User: The target is the DUF952 domain-containing protein from the Terrabacteria group.

Target sequence: MSVATGPAADERVTYLHLVPEPVWRANQREEYFPEAFDREGFIHCTIGDAELIAAANRFYVEDPRSFLVLTLDPARITSPVTIEDPRSVFPHIFGPLNRDAVIGTRRMSRDAGGTFLSIEPAGPMEQ

Starting binder sequence: MARKKLTKKEEKLIKEIRRLLPRLWRAMRRRELSPANAEKARKLIRRLNRRLFQELDEKEYRKAIKEIQRILKA

Structure prediction before any mutation:
């Protein structure tokens, strides 16, 4: 797309989105909105596991839910996307996420205190 | 790459559309629009998917901004 220029516009790059597992499993609609969409106006993504783990620890340590990591194919995302941050690693999606943009699902692992440690495979069933 | 090169004017207009779209989505989700305006918003959003940035020109960006603003004022 002509607006998404630079590294994040490369179709081989994937975006990652963190979602509480109950939220993802309860939403069977074709269009997904995260819990914070009405407040924030966009969907947060990262490029790279390290950036997502850092964001999880900054914002979600006190949230006891299990978290999934959605792997997104940027070429399939139908809502507008921008990457205006200086490091070009925080895509923002300005509308719902169409479910067919999700090409994989992984899980966050956490320690007993809630610290997010790593992103692990979710298994053969797409979640 | 087959991406269209954007002018500075077009980039500014696209940025404005992106600032307005969350307000439009929120109004739709909260049912704050009349049925007629909700339908207009849905049609506009379909025209503003990622193809917006390949197929539209400055005039079309300006028209989209004005239409969003009119819908949100009603």
């Amino acid at each position: 797309m002509s607006v998404a220029t630079g590294p994040a516009a490369d179709e081989r790059v994937t975006y990652l989105h963190l979602v509480p597992e109950p939220v993802w499993r309860a939403n069977q609609r074709e269009e997904y909105f995260p819990e914070a969409f009405d407040r924030e106006g966009f969907i947060h993504c990262t490029i790279g596991d390290a950036e997502l783990i850092a964001a999880a620890n900054r914002f979600y340590v006190e949230d006891p839910r299990s978290f999934l990591v959605l792997t997104l194919d940027p070429a399939r995302i139908t809502s507008p996307v921008t990457i205006e941050d200086p490091r070009s690693v925080f895509p923002h999606i300005f509308g719902p996420l169409n479910r067919d943009a999700v090409i994989g699902t992984r899980r966050m692992s956490r320690d007993a205190g809630g610290t997010f440690l790593s992103i692990e495979p979710a298994g053969p069933m797409e979640q | 790459m087959a991406r269209k090169k954007l002018t500075k004017k077009e980039e500014k207009l696209i940025k404005e559309i992106r600032r307005l779209l969350p307000r439009l989505w929120r109004a739709m989700r909260r049912r704050e629009l009349s049925p007629a305006n909700a339908e207009k918003a849905r049609k506009l959003i379909r025209r503003l998917n990622r193809r917006l940035f390949q197929e539209l020109d400055e005039k079309e960006y300006r028209k989209a901004i004005k239409e969003i603003q009119r819908i949100l004022k009603a």

All structures and binding outcomes here are computed predictions, not measurements.

Would the binder bind better or worse after N49D?

Reply: Worse, the prediction suggests. This puts a negative charge at position 49, in the binder's second helix. Neither version has a reliable placement on the target, so contacts cannot explain the drop. The starting design remains the baseline, the best so far, on which the next step builds.

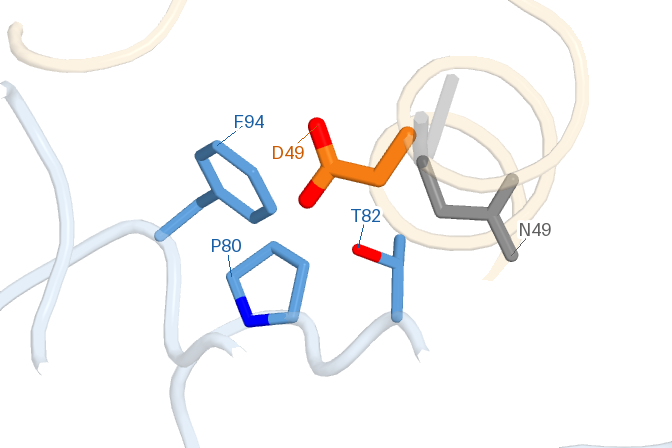
N49D, with the old binder overlaid on the new pose, the old side chain gray, the new one orange, and target Pro80, Thr82 and Phe94 blue. In every panel, a dashed line is a polar contact in that particular model; a bond that most other predictions lack is treated as absent in the text.

User: What's R26E likely to do to binding?

Reply: Likely diminish it, by prediction. The replacement reverses a charge in the binder's first helix, but the binding geometry is uncertain before and after, leaving the cause unknown. Arg26 stays.

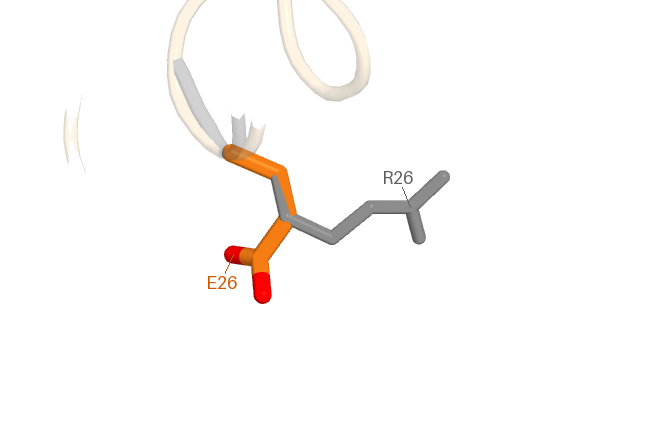
R26E, with the old binder overlaid on the new pose and no target residue near enough to draw.

User: Does R3W+R29L strengthen or weaken the complex with the target?

Reply: Weakens it, as modelled. Two binder arginines, in the N-terminal loop and the first helix, become hydrophobic. There is still no dependable interface to interpret, and their effects cannot be separated. Neither replacement is kept.

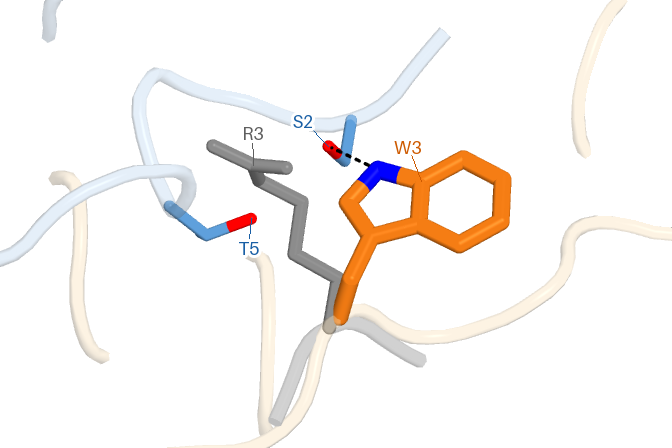
R3W near target Ser2 and Thr5, with the old binder overlaid on the new pose.

User: Would the binder bind better or worse after K4L?

Reply: Neither, predicted binding is similar. Trading a positive charge for a hydrophobic side chain in the N-terminal loop leaves the binder's placement unresolved. The baseline keeps Lys4.

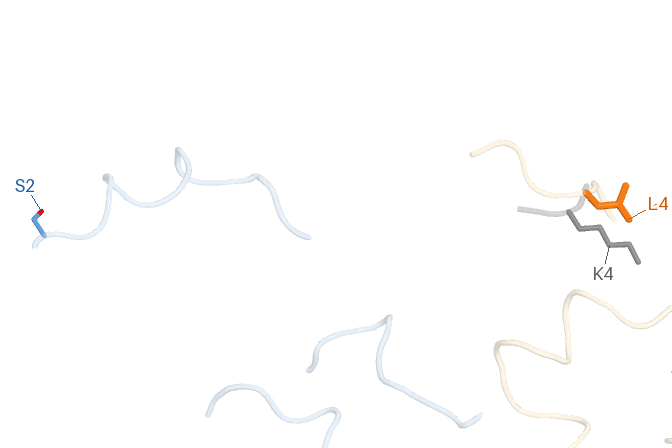
K4L near target Ser2.

User: What's R18K+N49S likely to do to binding?

Reply: Likely enhance it, by a large predicted margin, and the binder now has a well-defined position. Lys18, in its first helix, forms a salt bridge with target Glu84 and rests against target Phe94. Ser49, in its second helix, hydrogen-bonds to the backbone of target Thr78 and contacts target Ser79.

Lysine offers a charged tip for the acid and a hydrocarbon stem for the ring, while a small serine plausibly lets the helix approach the target loop. Neither replacement can be credited alone. Both enter the baseline.

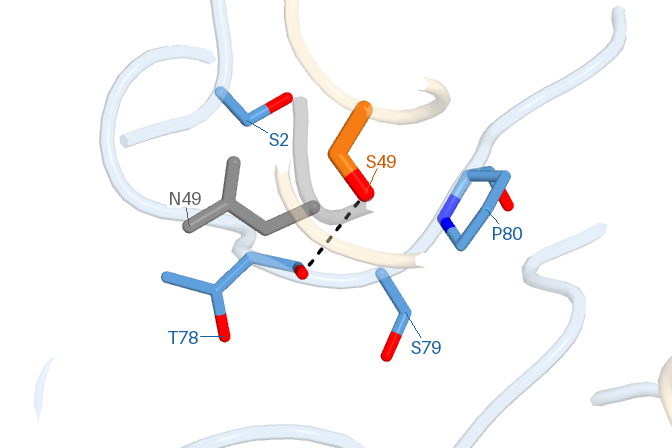
N49S with target Ser2, Thr78, Ser79 and Pro80.

User: Does R3Q strengthen or weaken the complex?

Reply: Weakens it, in the prediction. Arg3, in the binder's N-terminal loop, has no consistent target partner in this baseline, whereas Gln3 hydrogen-bonds to the backbone of target Ile83. A gained bond does not explain a decline, so the cause is unclear. Arg3 stays.

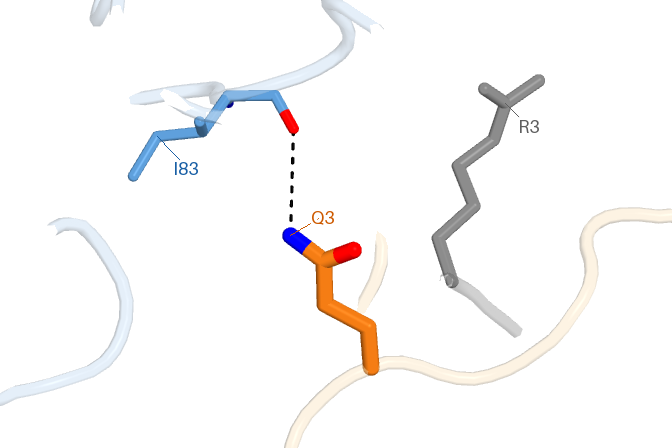
R3Q beside target Ile83, with the old binder overlaid on the new pose.

User: Would the binder bind better or worse after L52Q?

Reply: Better, as predicted for this complex. Leu52, in the loop after the binder's second helix, leans on target Val81, while Gln52 makes no lasting contact. Binder Phe53 also loses its backbone hydrogen bond with Val81. In exchange, Phe53 meets target Pro80, and binder Lys18 and Gln54 both reach target Thr82.

The benefit may therefore come from how neighboring residues settle, more than from glutamine itself. L52Q joins the baseline.

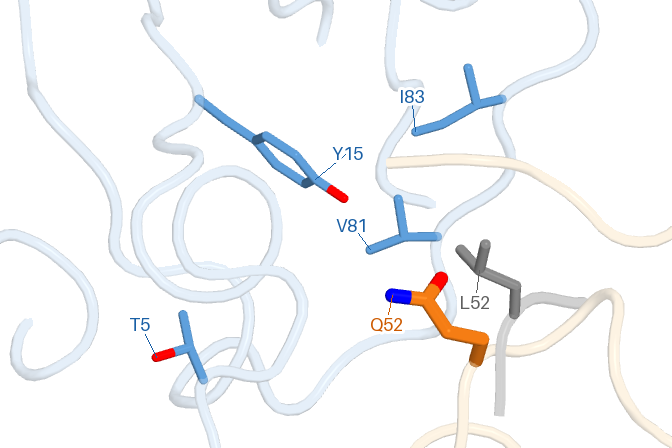
L52Q with target Thr5, Tyr15, Val81 and Ile83.

User: What's R3Y likely to do to binding?

Reply: Likely diminish it, with a steep predicted drop. In the current baseline, binder Arg3 hydrogen-bonds to target Ser88; Tyr3 only grazes target Ile83. Binder Gln54 also loses its contact with target Thr82 and its hydrogen bond to the Ile83 backbone, suggesting that the ring disturbs a second binder loop. The baseline is unchanged.

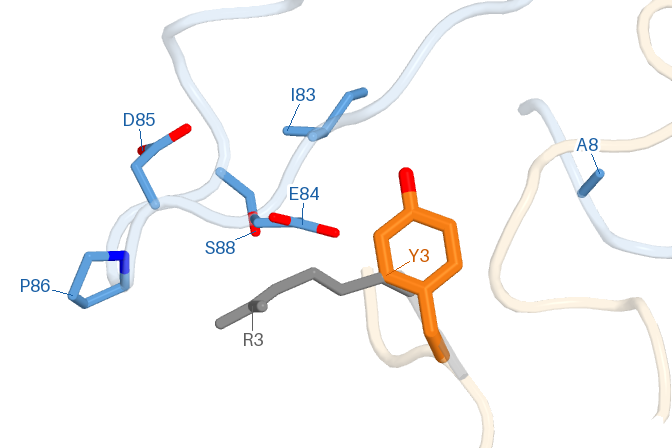
R3Y with target Ala8, Ile83, Glu84, Asp85, Pro86 and Ser88.

User: Does M1E+F53Y strengthen or weaken the complex?

Reply: Weakens it greatly, as computed. Beforehand, the binder's terminal Met1 just brushes target Ser88, while its loop residue Phe53 sits against target Pro80 and Thr82. Afterward, the binder cannot be placed reliably. Tyrosine's added hydroxyl may fit that patch poorly, but the new charge at position 1 could also contribute. Both are dropped.

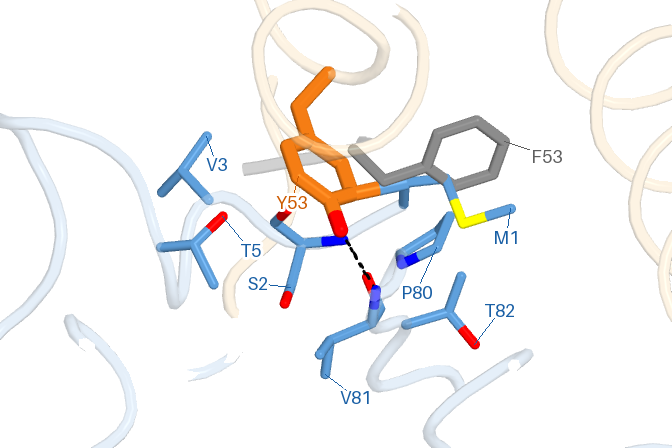
F53Y with nearby target residues, including Pro80, Val81 and Thr82.

User: Would the binder bind better or worse after K18Y+S49L?

Reply: Much worse, by prediction, and the binding mode becomes uncertain. Binder Lys18 contacts target Thr82, Glu84 and Phe94, and tyrosine cannot reproduce its salt bridge with Glu84. Binder Ser49 fits against target Thr78 and Ser79, and the bulkier leucine has no hydroxyl for the Thr78 backbone. Either change could be responsible, so Lys18 and Ser49 both remain.

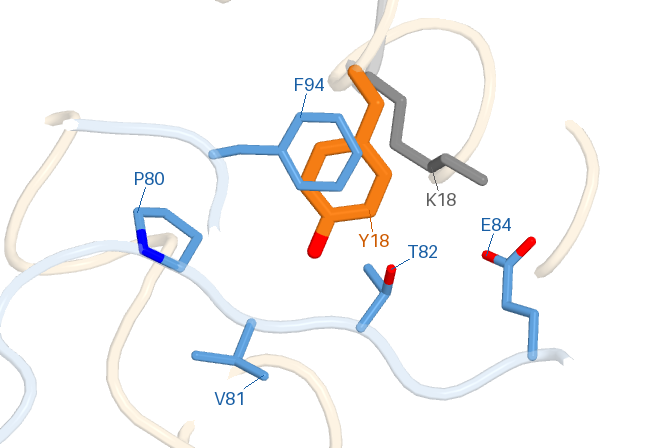
K18Y with target Pro80, Val81, Thr82, Glu84 and Phe94, the variant superimposed on the earlier pose.

User: What's R42F likely to do to binding?

Reply: Likely diminish it sharply, according to the prediction. Arg42, in the binder's second helix, forms a salt bridge with target Glu31. Phenylalanine has no charge to offer that loop residue, which may be why the complex loses its defined arrangement. Arg42 is retained.

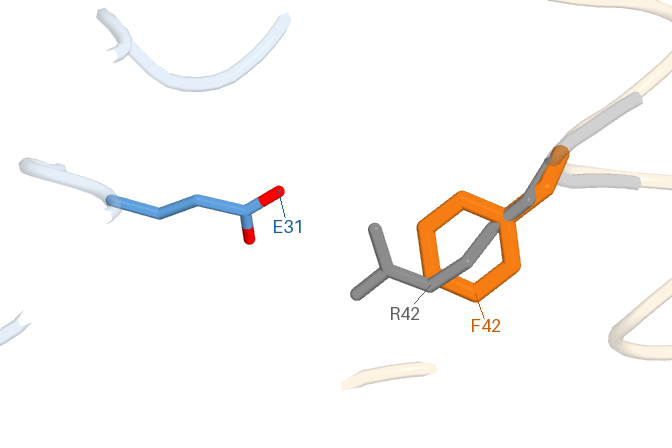
R42F beside target Glu31.

User: Does R42L strengthen or weaken the complex?

Reply: Weakens it substantially, as modelled. Leu42 finds no stable partner in place of the bridge to target Glu31. The binder shifts, its Ser49 losing packing against target Thr78 and its Phe53 leaving target Pro80. With both aromatic and aliphatic replacements faring badly, the missing charge is a plausible common cause. The baseline holds.

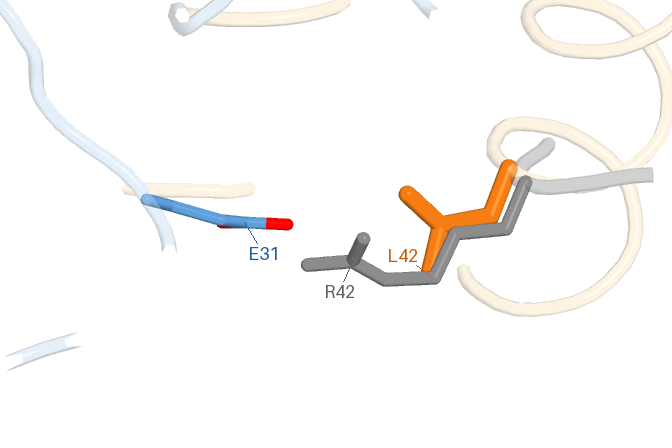
R42L beside target Glu31.

User: Would the binder bind better or worse after L48F?

Reply: Far worse, in the prediction. Leu48, in the binder's second helix, nestles against target Pro80, and with Phe48 no trustworthy arrangement emerges. Both side chains are hydrophobic, so the likely problem is the size or shape of the rigid ring. Leu48 stays.

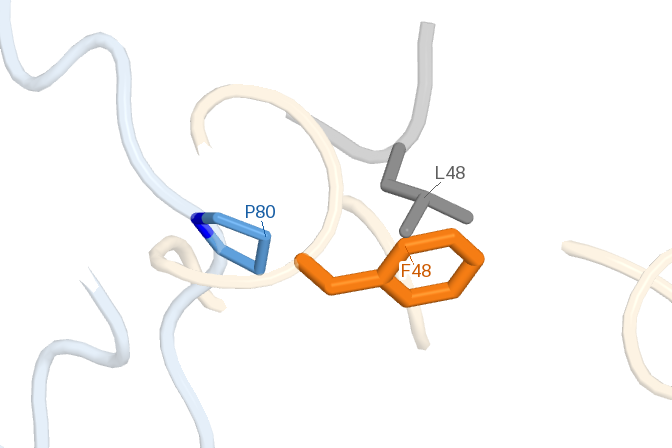
L48F beside target Pro80, the variant superimposed on the earlier pose.

User: What's R3Y+R42A likely to do to binding?

Reply: Likely diminish it, and the computed loss is large. Binder position 3 trades its hydrogen bond to target Ser88 for contact with target Pro7, while Ala42 gives up the salt bridge to target Glu31. Binder Leu21, Ile45 and Leu48 all lose contact with target Pro80.

R3Y is already harmful alone, so alanine's share is unknown, though the result fits the other losses of Arg42. Neither is carried forward.

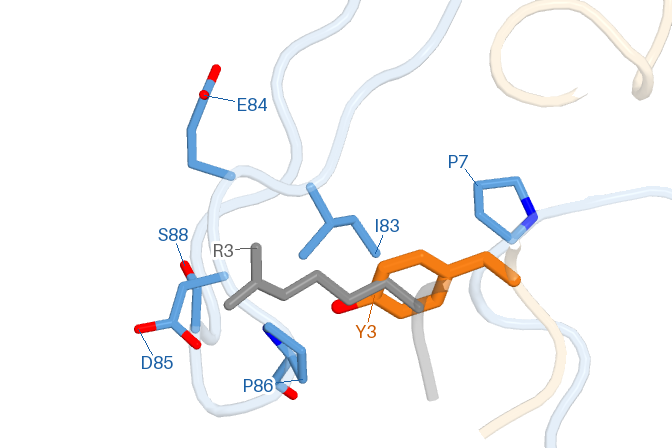
R3Y with target Pro7, Ile83, Glu84, Asp85, Pro86 and Ser88.

User: Does Q54R strengthen or weaken the complex?

Reply: Weakens it markedly, by prediction. The binder's loop residue Gln54 lies against target Thr82 and hydrogen-bonds to the backbone of target Ile83. Arg54 keeps neither interaction, and binder Ser49 moves its packing from target Thr78 to Pro80. A neutral amide seems to suit this stretch better than a longer, charged side chain, even with target Glu84 nearby. Gln54 remains.

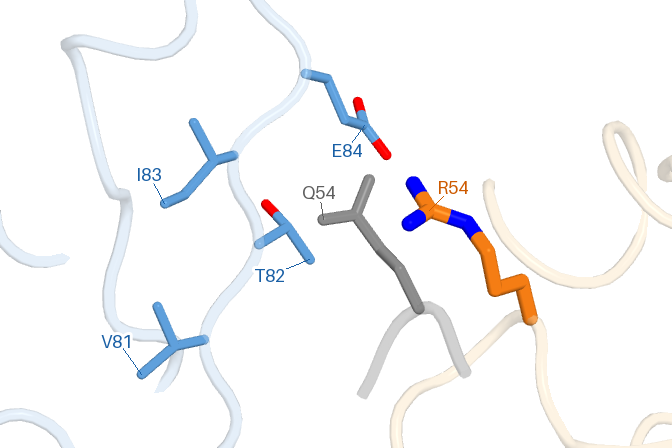
Q54R with target Val81, Thr82, Ile83 and Glu84.

User: Would the binder bind better or worse after L21V+P22Y?

Reply: Much worse, as computed. In the binder's first helix, Leu21 touches target Pro80 and Phe94, but the shorter Val21 reaches only Phe94. Binder Pro22 contacts target Gly41 and Phe94; Tyr22 keeps Gly41, swaps Phe94 for Phe37, and hydrogen-bonds to the backbone of target Asp38. Binder Arg26 loses its own bond to that backbone, and binder Ser49 shifts its packing from target Thr78 to Pro80.

The new contacts apparently fail to offset the lost ones, though neither replacement is isolated. Both are discarded.

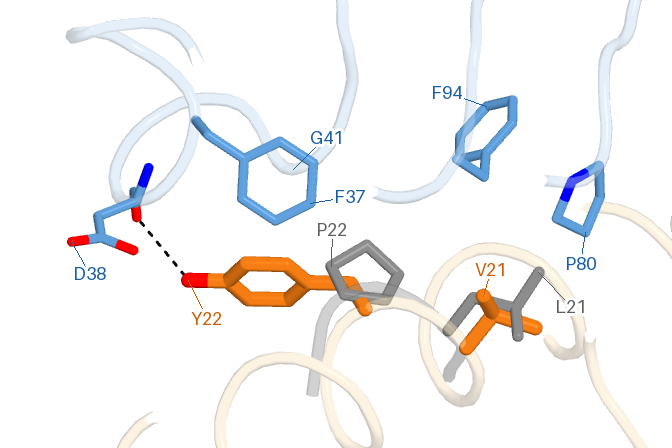
L21V+P22Y with target Phe37, Asp38, Gly41, Pro80 and Phe94.

User: What's L21E likely to do to binding?

Reply: Likely diminish it severely, with the predicted complex no longer well defined. Binder Leu21 covers target Pro80 and Phe94, both nonpolar. A glutamate there would probably have to shed water without gaining a compensating partner. The baseline keeps leucine.

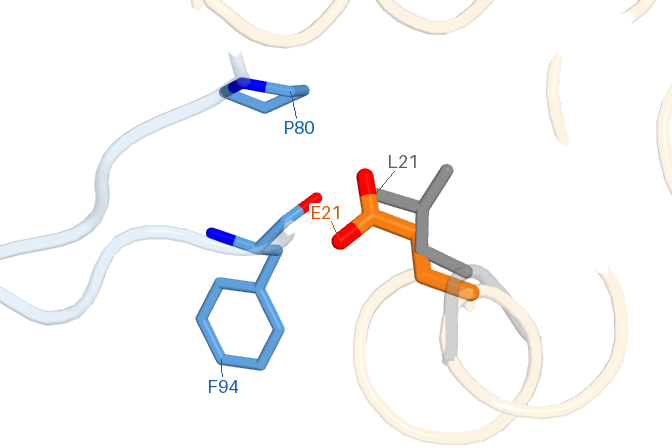
L21E with target Pro80 and Phe94, the variant superimposed on the earlier pose.

User: Does F53L strengthen or weaken the complex?

Reply: Strengthens it, as modelled. Leu53 preserves the binder loop's contacts with target Pro80 and Thr82 and restores the backbone-to-backbone hydrogen bond with target Val81. Binder Trp25 gains contact with target Glu31, and binder Gln52 with target Ile83. Against that, binder Lys18 leaves Thr82, and binder Arg26 loses its bond to the backbone of target Asp38.

Phe53 also makes the Val81 bond when position 52 is leucine, so the smaller side chain may help the loop settle specifically alongside Gln52. F53L enters the baseline.

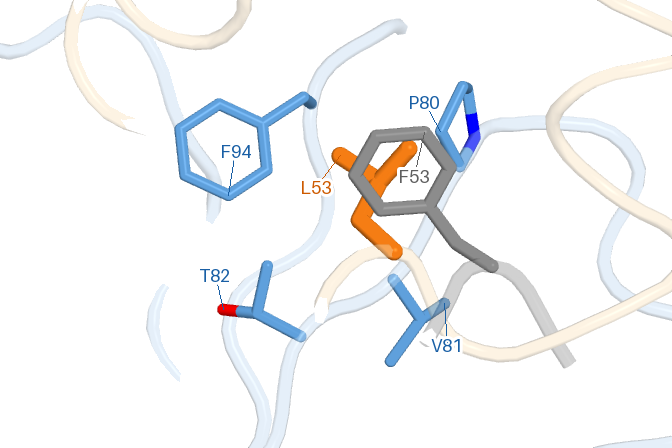
F53L with target Pro80, Val81, Thr82 and Phe94.

User: Which design is best overall?

Reply: The one carrying R18K+N49S+L52Q+F53L. It is predicted to bind far better than the start, with a confidently modelled interface.

Final sequence: MARKKLTKKEEKLIKEIKRLLPRLWRAMRRRELSPANAEKARKLIRRLSRRQLQELDEKEYRKAIKEIQRILKA

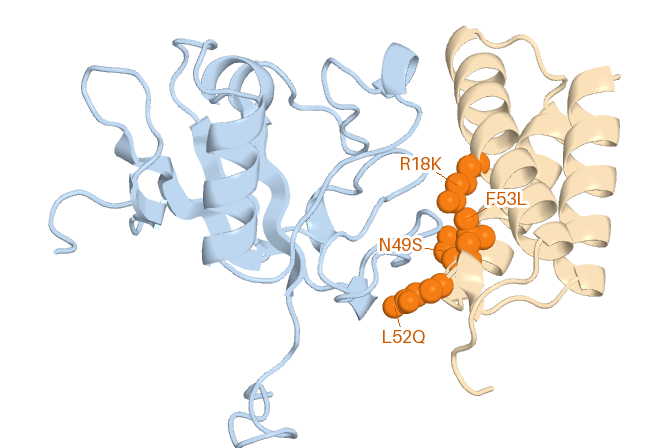
The whole final complex, with the target pale blue, the binder pale orange, and side chains that differ from the start as orange spheres.

User: What does this target want from a binder?

Reply: The predictions favor a closely fitted hydrophobic center on the target's loops. Binder Leu21, Ile45, Leu48 and Leu53 gather around target Pro80, with Leu21 also reaching Phe94. Binder Pro22 meets target Gly41. Binder Trp25 lies against target Glu31, Phe33, Gly95 and Pro96 and hydrogen-bonds to the Phe94 backbone. Trp25 and Ile45 are never varied, so their importance is inferred from contacts alone.

Around that center, the favored design pairs positive side chains with target acids: Lys18 with Glu84, Arg29 with Asp38, and Arg42 with Glu31, the last having the most direct support. It also bonds to the target's backbone, through a small Ser49 at Thr78 and Ser79, the Leu53 main chain at Val81, and a neutral Gln54 at Ile83. Glutamine is preferred to leucine at binder position 52, apparently indirectly.

On the binder, the predictions argue against a negative charge at 21, hydrophobic side chains at 42, an aromatic ring at 48, arginine at 54, and exchanging Arg3 for glutamine or tyrosine. They favor keeping the aliphatic packing, salt bridges and backbone hydrogen bonds intact together.